The target is ribonuclease VapC from Acidobacteriota.

Target sequence: MAEHAEVLVDSSVWVDYFNGEDEAVERLNFLIHGARILVCGQIRQEVLQGSRDEKAFAKVEKQMALWESIPEEPADFTEAAHLFARLRWKGMTIPPSDCLIAAVAIRKNLLLYTSDADFDEIPRLRRYKP

Starting nanobody, numbered sequentially along the chain: QVQLVESGGGSVQAGGSLRLSCAASGNIPSIYTIGWFRQAPGKEREGVAALSTRRRSTYYADSVKGRFTVSLDNAKNTVYLQMNSLKPEDTALYYCAATLNKILWNYLDPSQYSYWGQGTQVTVSA

Co-folded model of the target and the binder:
């Protein structure tokens, strides 16, 4: 049997999906049928922290709980710090949280599905390209 | 520790143009999300335009789409709102706002923003 893709789905995609954006809905629904969909704690926080109120927060929390988690490990924070520092030495500033998401994806050899361009600057990061 | 300073407001006749500036300073390593909002007397504050540098995307209220353009000058940490074809209905106090959240659910929702400027008045005469 063909190996199933393992895809870490970033907060930008989740927000577009829940907002009903056509491209995100179509592509994530496609992935659900043929891939292993993963989230990490940083992604969960990013999706939830933008909620308008407590009711919206609770609703989104229930939806995000349906997906398999990859927990961050101490080594991910060290690698994220290293990624951040190396990019800064080259004159590039990328949010520390993006470096953490990338570190998790690299450690677990996952494809990252994101609509954010800043991830394009991170070496060794594999991207899901729909 | 984030300070936002708007400038460029003034009076103009209908059909005219103005460009607003929002300069950011303080302990911000970079501008991530900047929104423009406005409030006319007796009305609620409403979203006008927003820019996300992370998503490389711009957002506009339907009432200003095609007339207003938001842009960023990274070298100056300044966001601009170019307002063309101004109408009397555009008369308001205009604010820029920023947030620490790198992803927003609605870029035109004032409740998504944490840092606010003092505002600059735009008056459009018939």
């Amino acid at each position: 049997m063909a190996e199933h893709a393992e895809v870490l789905v970033d907060s930008s995609v989740w927000v577009d999906y829940f907002n009903g954006e056509d491209e995100a809905v179509e592509r994530l629904n496609f992935l659900i049928h043929g891939a292993r969909i993963l989230v990490c704690g940083q992604i969960r926080q990013e999706v939830l922290q933008g909620s308008r109120d407590e009711k919206a927060f609770a609703k989104v929390e229930k939806q995000m709980a349906l997906w398999e988690s990859i927990p961050e490990e101490p080594a991910d924070f060290t690698e994220a710090a290293h990624l951040f520092a190396r990019l800064r030495w080259k004159g590039m500033t990328i949010p520390p949280s993006d470096c953490l998401i990338a570190a998790v994806a690299i450690r677990k050899n996952l494809l990252l599905y994101t609509s954010d361009a800043d991830f394009d600057e991170i070496p060794r990061l594999r991207r899901y390209k729909p | 520790q984030v300070q936002l300073v708007e400038s460029g407001g003034g009076s103009v006749q209908a059909g005219g143009s103005l460009r607003l500036s929002c300069a950011a300073s303080g302990n911000i390593p970079s501008i991530y999300t900047i929104g423009w909002f406005r409030q006319a007397p007796g009305k609620e504050r409403e979203g006008v335009a927003a820019l996300s540098t992370r998503r490389r995307s711009t957002y506009y209220a339907d009432s200003v789409k095609g007339r207003f353009t938001v842009s960023l000058d990274n070298a100056k940490n300044t966001v601009y709102l170019q307002m063309n074809s101004l109408k009397p209905e555009d008369t308001a106090l205009y604010y820029c706002a920023a947030t620490l959240n790198k992803i927003l659910w609605n870029y035109l929702d004032p409740s998504q923003y944490s840092y606010w400027g003092q505002g600059t008045q735009v008056t459009v005469s018939a």

Every structure and outcome here comes from comparing computed models of the complex, not from measurement.

## Variant 1

Tighter or looser binding after R54K and L104R?

Prediction: Much looser. In the starting nanobody, R54 in CDR2 forms salt bridges with target D98, D116 and D118, while L104 in CDR3 only grazes target V15. The variant cannot be placed reliably on the target, so its contacts are unknown. Lysine may bridge several carboxylates less well than arginine, but either substitution could be responsible. The starting design remains the current lead.

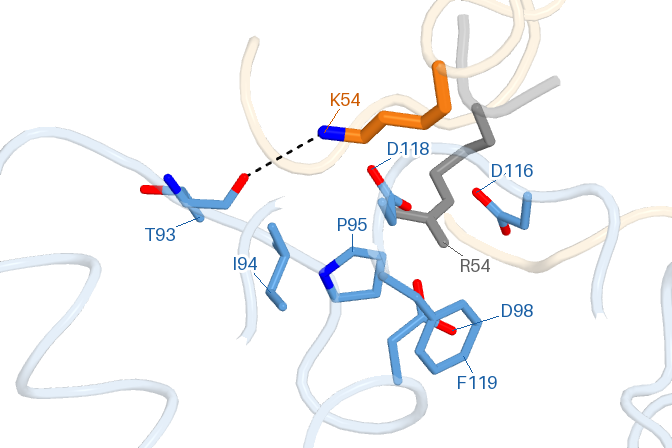
R54K near target D98, D116 and D118, with the old side chain gray, the new one orange and target residues blue. Each close-up shows one of several predicted models, with close polar atoms joined by dashes; a bond that most other predictions lack is treated as absent in the text.

## Variant 2

How would S30G, Y32R and Q112E change the interaction with the target?

Prediction: They would strengthen it. In CDR1, Y32 has no lasting contact, whereas R32 forms a salt bridge with target D118 and a hydrogen bond to the backbone of target T93. Position 30 stays off the interface, and Q112E in CDR3 gives up a hydrogen bond to the backbone of target G50. The new charge pair plausibly helps, though no substitution is isolated. This variant becomes the current lead.

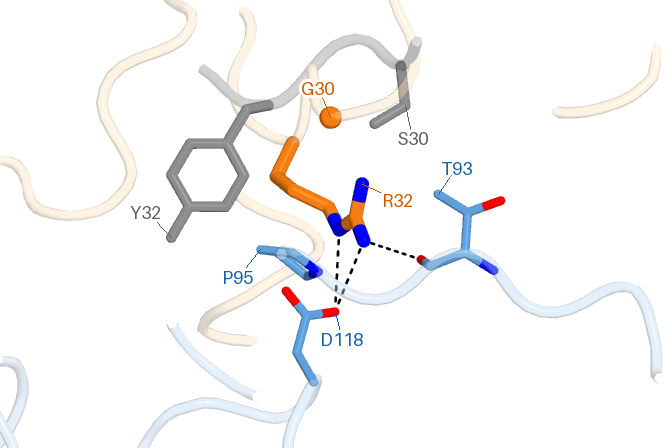
Y32R and S30G, with target T93, P95 and D118.

## Variant 3

Would R56W strengthen how the binder grips the target?

Prediction: No, it weakens the grip. R56 in CDR2 rests against target A117 and pairs with target D120. Tryptophan merely brushes A117 and has no charge to offer D120, which probably explains the loss. The current lead keeps R56.

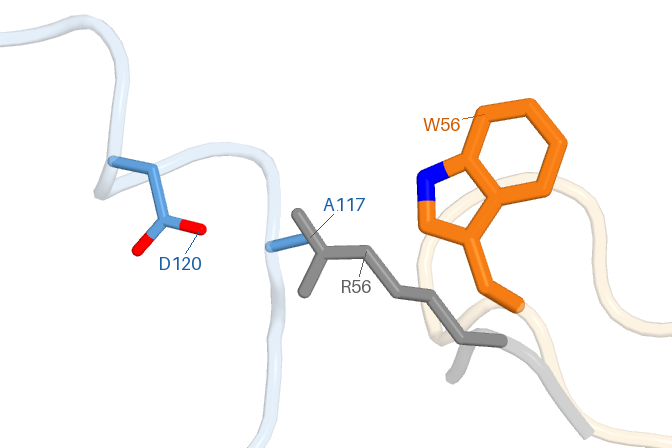
R56W beside target A117 and D120.

## Variant 4

Tighter or looser binding after L104I?

Prediction: Tighter. Leucine and isoleucine alike hardly reach target V15. Nearby, binder K102 gains a hydrogen bond to target S97, while binder I103 and W105 each lose an interaction. These contacts do not explain the gain, though branching closer to the backbone might subtly reshape CDR3. I104 joins the current lead.

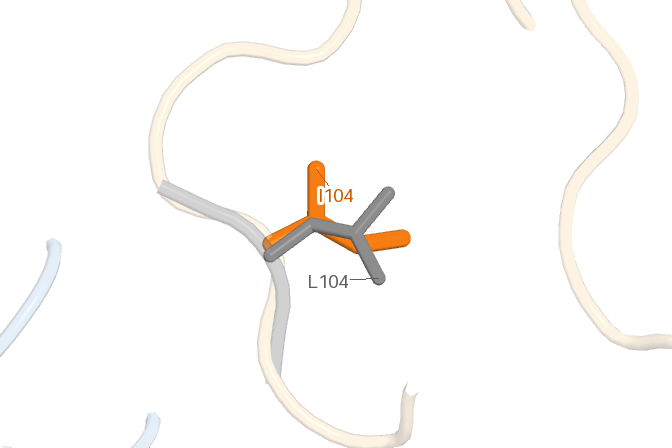
L104I, with no target residue close enough to be drawn.

## Variant 5

How would P29S, R32Y and S111N change the interaction with the target?

Prediction: They would weaken it. Binder positions 29 and 111 make no consistent contact before or after. Restoring Y32 trades the salt bridge with target D118 for packing against target P95. That lost charge pair is the likeliest cause, although the other substitutions may contribute. None is kept.

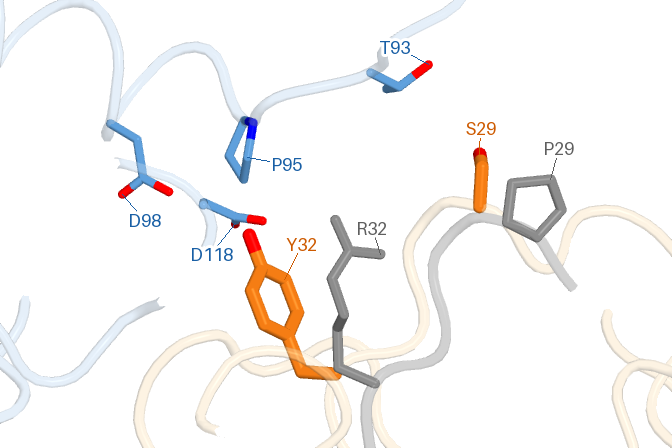
R32Y and P29S, with target T93, P95, D98 and D118.

## Variant 6

Would R54M and I103F strengthen how the binder grips the target?

Prediction: No, they weaken the grip greatly. In the current lead, R54 pairs with target D116 and D118, and I103 in CDR3 nestles against target S11. The variant yields no trustworthy binding arrangement. Methionine removes a charge and phenylalanine adds bulk, and either could be disruptive. Both are dropped.

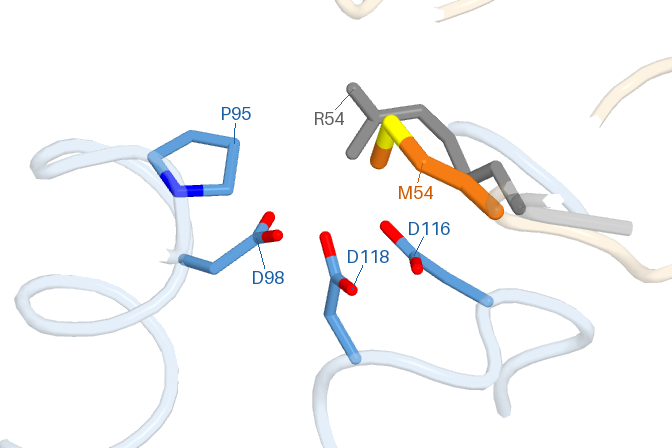
R54M among target P95, D98, D116 and D118.

## Variant 7

Tighter or looser binding after W105R?

Prediction: Much looser. W105 in CDR3 lies against target V15, F18, V47 and G50, a largely nonpolar patch. Arginine keeps the backbone hydrogen bond to target N19 and adds one to the backbone of V47, but packs only against G50. The patch appears to need a broad hydrophobic ring, so W105 stays.

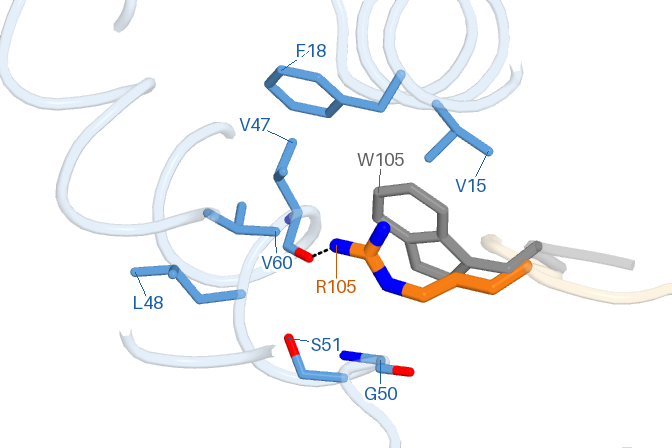
W105R at the target patch around V15, F18, V47 and G50.

## Variant 8

How would T33A change the interaction with the target?

Prediction: It likely wouldn't change it. Neither threonine nor alanine at this CDR1 position engages the target steadily. Binder R55 picks up a hydrogen bond to the backbone of target S12, with no clear benefit. The current lead retains T33.

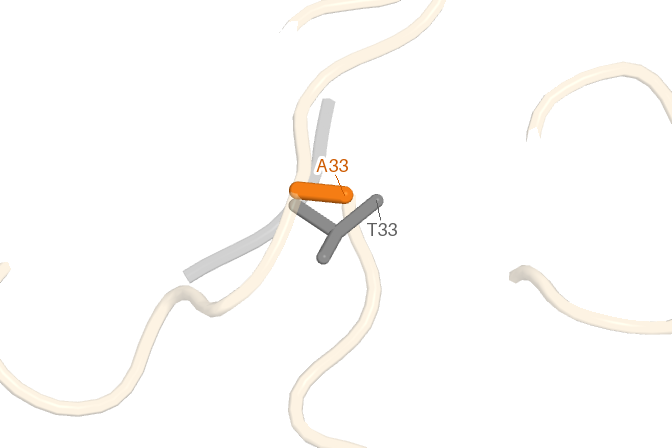
T33A, with no target residue near enough to show.

## Variant 9

Would R54E and R55Q strengthen how the binder grips the target?

Prediction: No, they weaken the grip sharply. In CDR2, R54 pairs with target D116 and D118, and R55 with target D16. The variant's position on the target is too uncertain to read contacts from. Removing two positive charges and putting a negative one beside aspartates probably replaces attraction with repulsion. Both arginines stay.

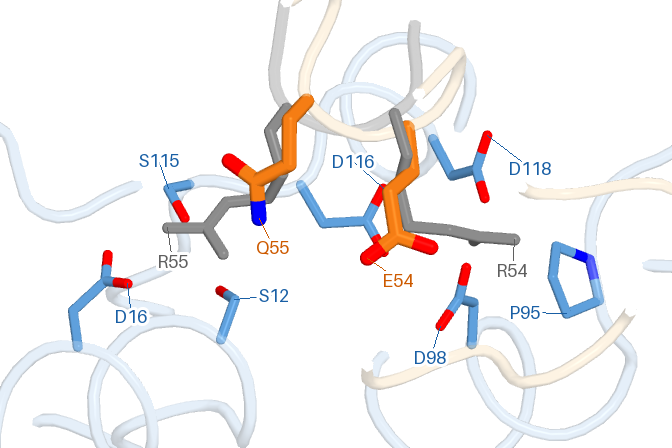
R54E and R55Q, with target D16, D98, S115, D116 and D118.

## Variant 10

Tighter or looser binding after R32Y and E112Y?

Prediction: Much looser. Y32 again leans on target P95 in place of the salt bridge to target D118. Y112 hydrogen-bonds to the backbone of target G50, where E112 made no stable contact, but binder R56 loses its pairing with target D120. Both variants restoring Y32 fall behind, which supports arginine there without isolating its effect. The current lead is unchanged.

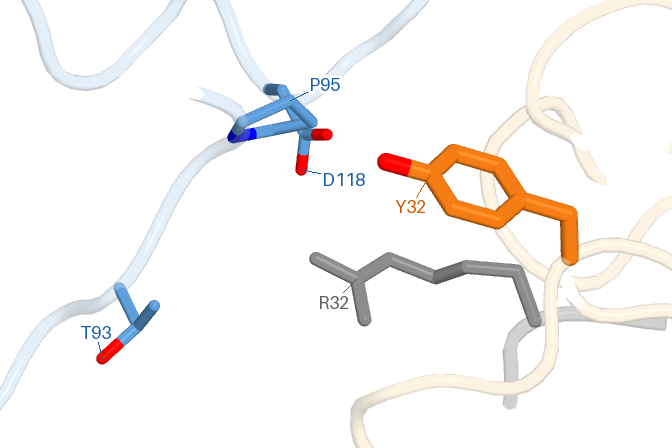
R32Y near target T93, P95 and D118.

## Variant 11

How would R56Y and I104N change the interaction with the target?

Prediction: They would weaken it. Y56 preserves the packing against target A117 but not the salt bridge with target D120. N104, like isoleucine, just skims target V15. As with R56W, the missing charge is a reasonable suspect, though I104N may share the cost. Neither is carried forward.

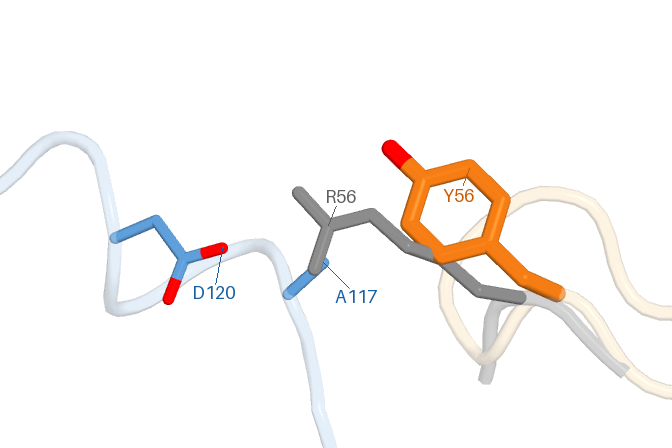
R56Y beside target A117 and D120.

## Variant 12

Would R55Q alone strengthen how the binder grips the target?

Prediction: No, it weakens the grip greatly. Glutamine still sits against target S115 and even hydrogen-bonds to it, but the salt bridge with target D16 disappears. A neutral hydrogen bond seems a poor replacement for this charge pair. R55 stays.

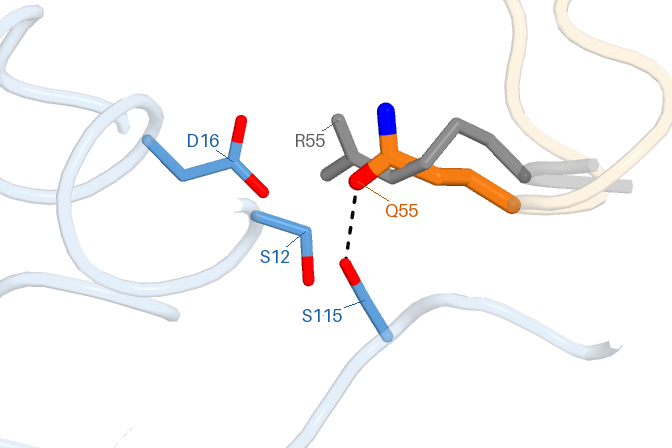
R55Q with target S12, D16 and S115.

## Variant 13

Tighter or looser binding after I103H?

Prediction: Much looser. I103 rests on target S11, whereas histidine reaches target S11, S12 and E46 and hydrogen-bonds to E46. Meanwhile, binder R56 loses its salt bridge with target D120. The added contacts do not account for the outcome, but a polar ring may be costly to bury here. The current lead keeps I103.

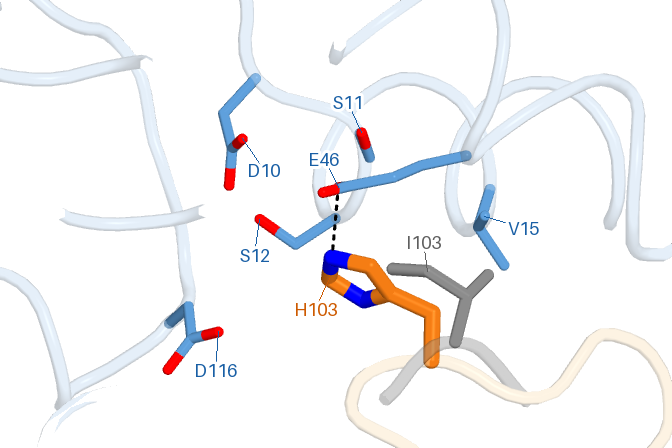
I103H near target S11, S12 and E46.

## Variant 14

How would R54M and R56A change the interaction with the target?

Prediction: They would weaken it greatly. M54 keeps a backbone hydrogen bond with target A117 and touches target D118, but the salt bridges to D116 and D118 are gone. A56 loses both target A117 and D120. The two effects cannot be separated, yet together they suggest that this acidic surface needs positive partners. Both substitutions are discarded.

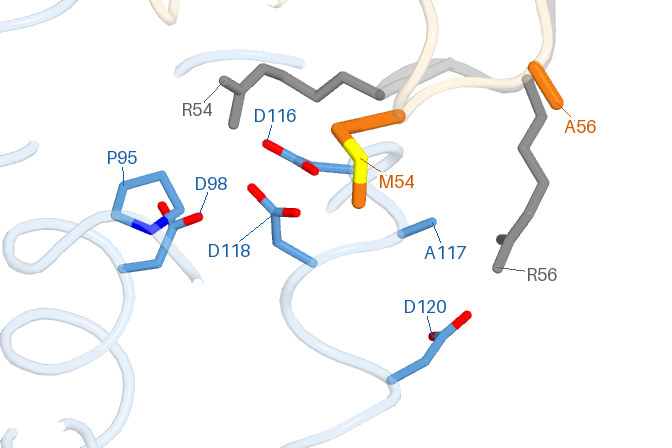
R54M and R56A, with target D116, A117, D118 and D120.

## Variant 15

Would S57K and N101K strengthen how the binder grips the target?

Prediction: Yes, they strengthen binding. S57 in CDR2 has no regular partner, while K57 joins binder R55 in pairing with target D16. Position 101 in CDR3 makes no steady contact either way. The new salt bridge is the more visible explanation, though K101 could help through its overall charge. Both enter the current lead.

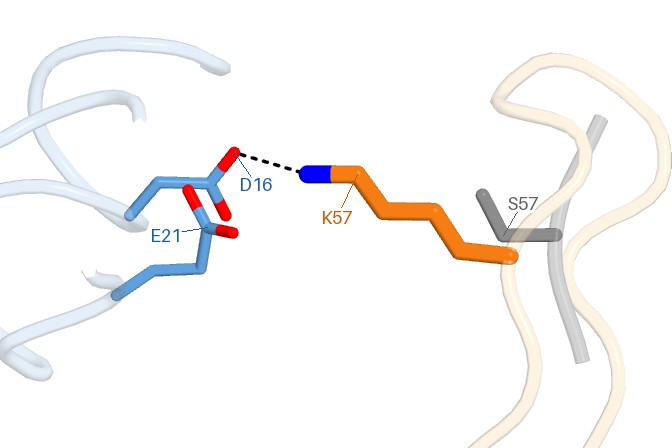
S57K near target D16 and E21.

## Variant 16

Tighter or looser binding after R55N, K102R and W105Y?

Prediction: Much looser. K102 in CDR3 pairs with target E46 and D98, and arginine extends that network to target D10 and D116. However, N55 loses the salt bridge to target D16, and Y105 gives up packing against target F18 and V47 despite new hydrogen bonds. Those losses echo R55Q and W105R and probably dominate, leaving the effect of K102R unknown. The current lead stands.

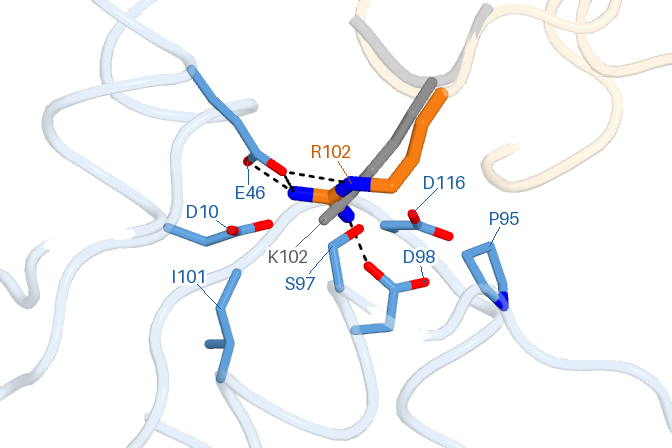
K102R among target D10, E46, S97, D98 and D116.

## Variant 17

How would K57Y change the interaction with the target?

Prediction: It would weaken it. Tyrosine only grazes target D16 and S115, and the salt bridge to D16 is lost. This single substitution supports the inference that a positive charge is useful at binder position 57. K57 stays.

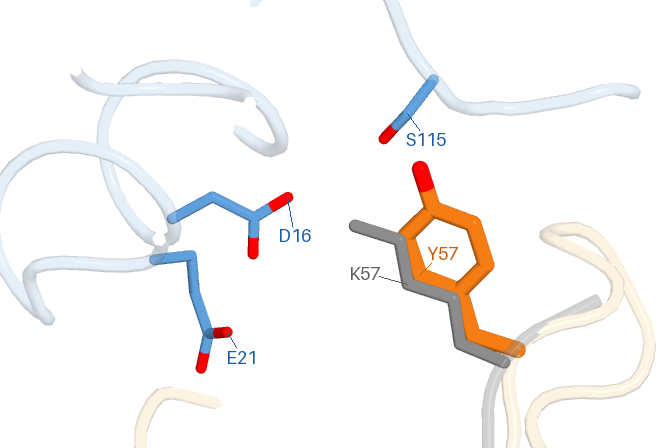
K57Y beside target D16, E21 and S115.

## The resulting design

The best design overall is variant 15, carrying S30G, Y32R, S57K, N101K, L104I and Q112E. It is predicted to bind far better than the starting nanobody, with a confidently modelled interface.

Final sequence: QVQLVESGGGSVQAGGSLRLSCAASGNIPGIRTIGWFRQAPGKEREGVAALSTRRRKTYYADSVKGRFTVSLDNAKNTVYLQMNSLKPEDTALYYCAATLKKIIWNYLDPSEYSYWGQGTQVTVSA

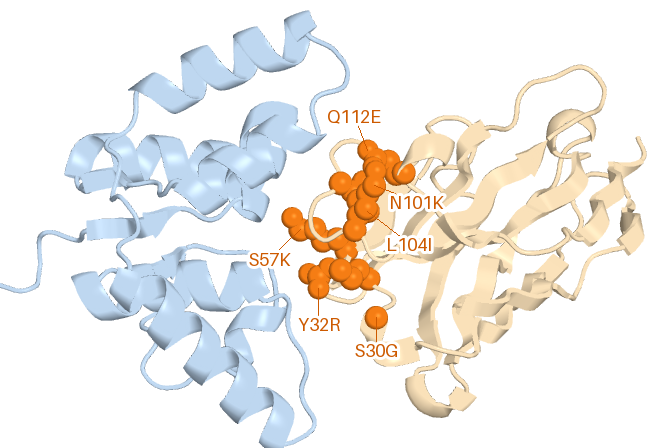
The final complex, with the target pale blue, the binder pale orange and the side chains that differ from the start as orange spheres.

## What this target wants

The predictions favor positive side chains facing the target's acidic residues. Binder R32 and R54 address the D116 and D118 region, R55 and K57 share D16, and K102 pairs with E46 and D98. Arginine is also preferred at binder position 56, although its salt bridge to target D120 is not seen in every model.

In CDR3, the predictions favor tryptophan at 105, covering target V15, F18, V47 and G50, and a compact hydrophobic isoleucine at 103, against target S11. Isoleucine beats leucine at 104 for reasons the contacts leave unclear.

They argue against neutralizing or reversing the CDR2 charges, putting charge on the nonpolar patch, or placing a ring at binder position 103. Extra hydrogen bonds are not predicted to make up for losing a key salt bridge or the tryptophan's packing.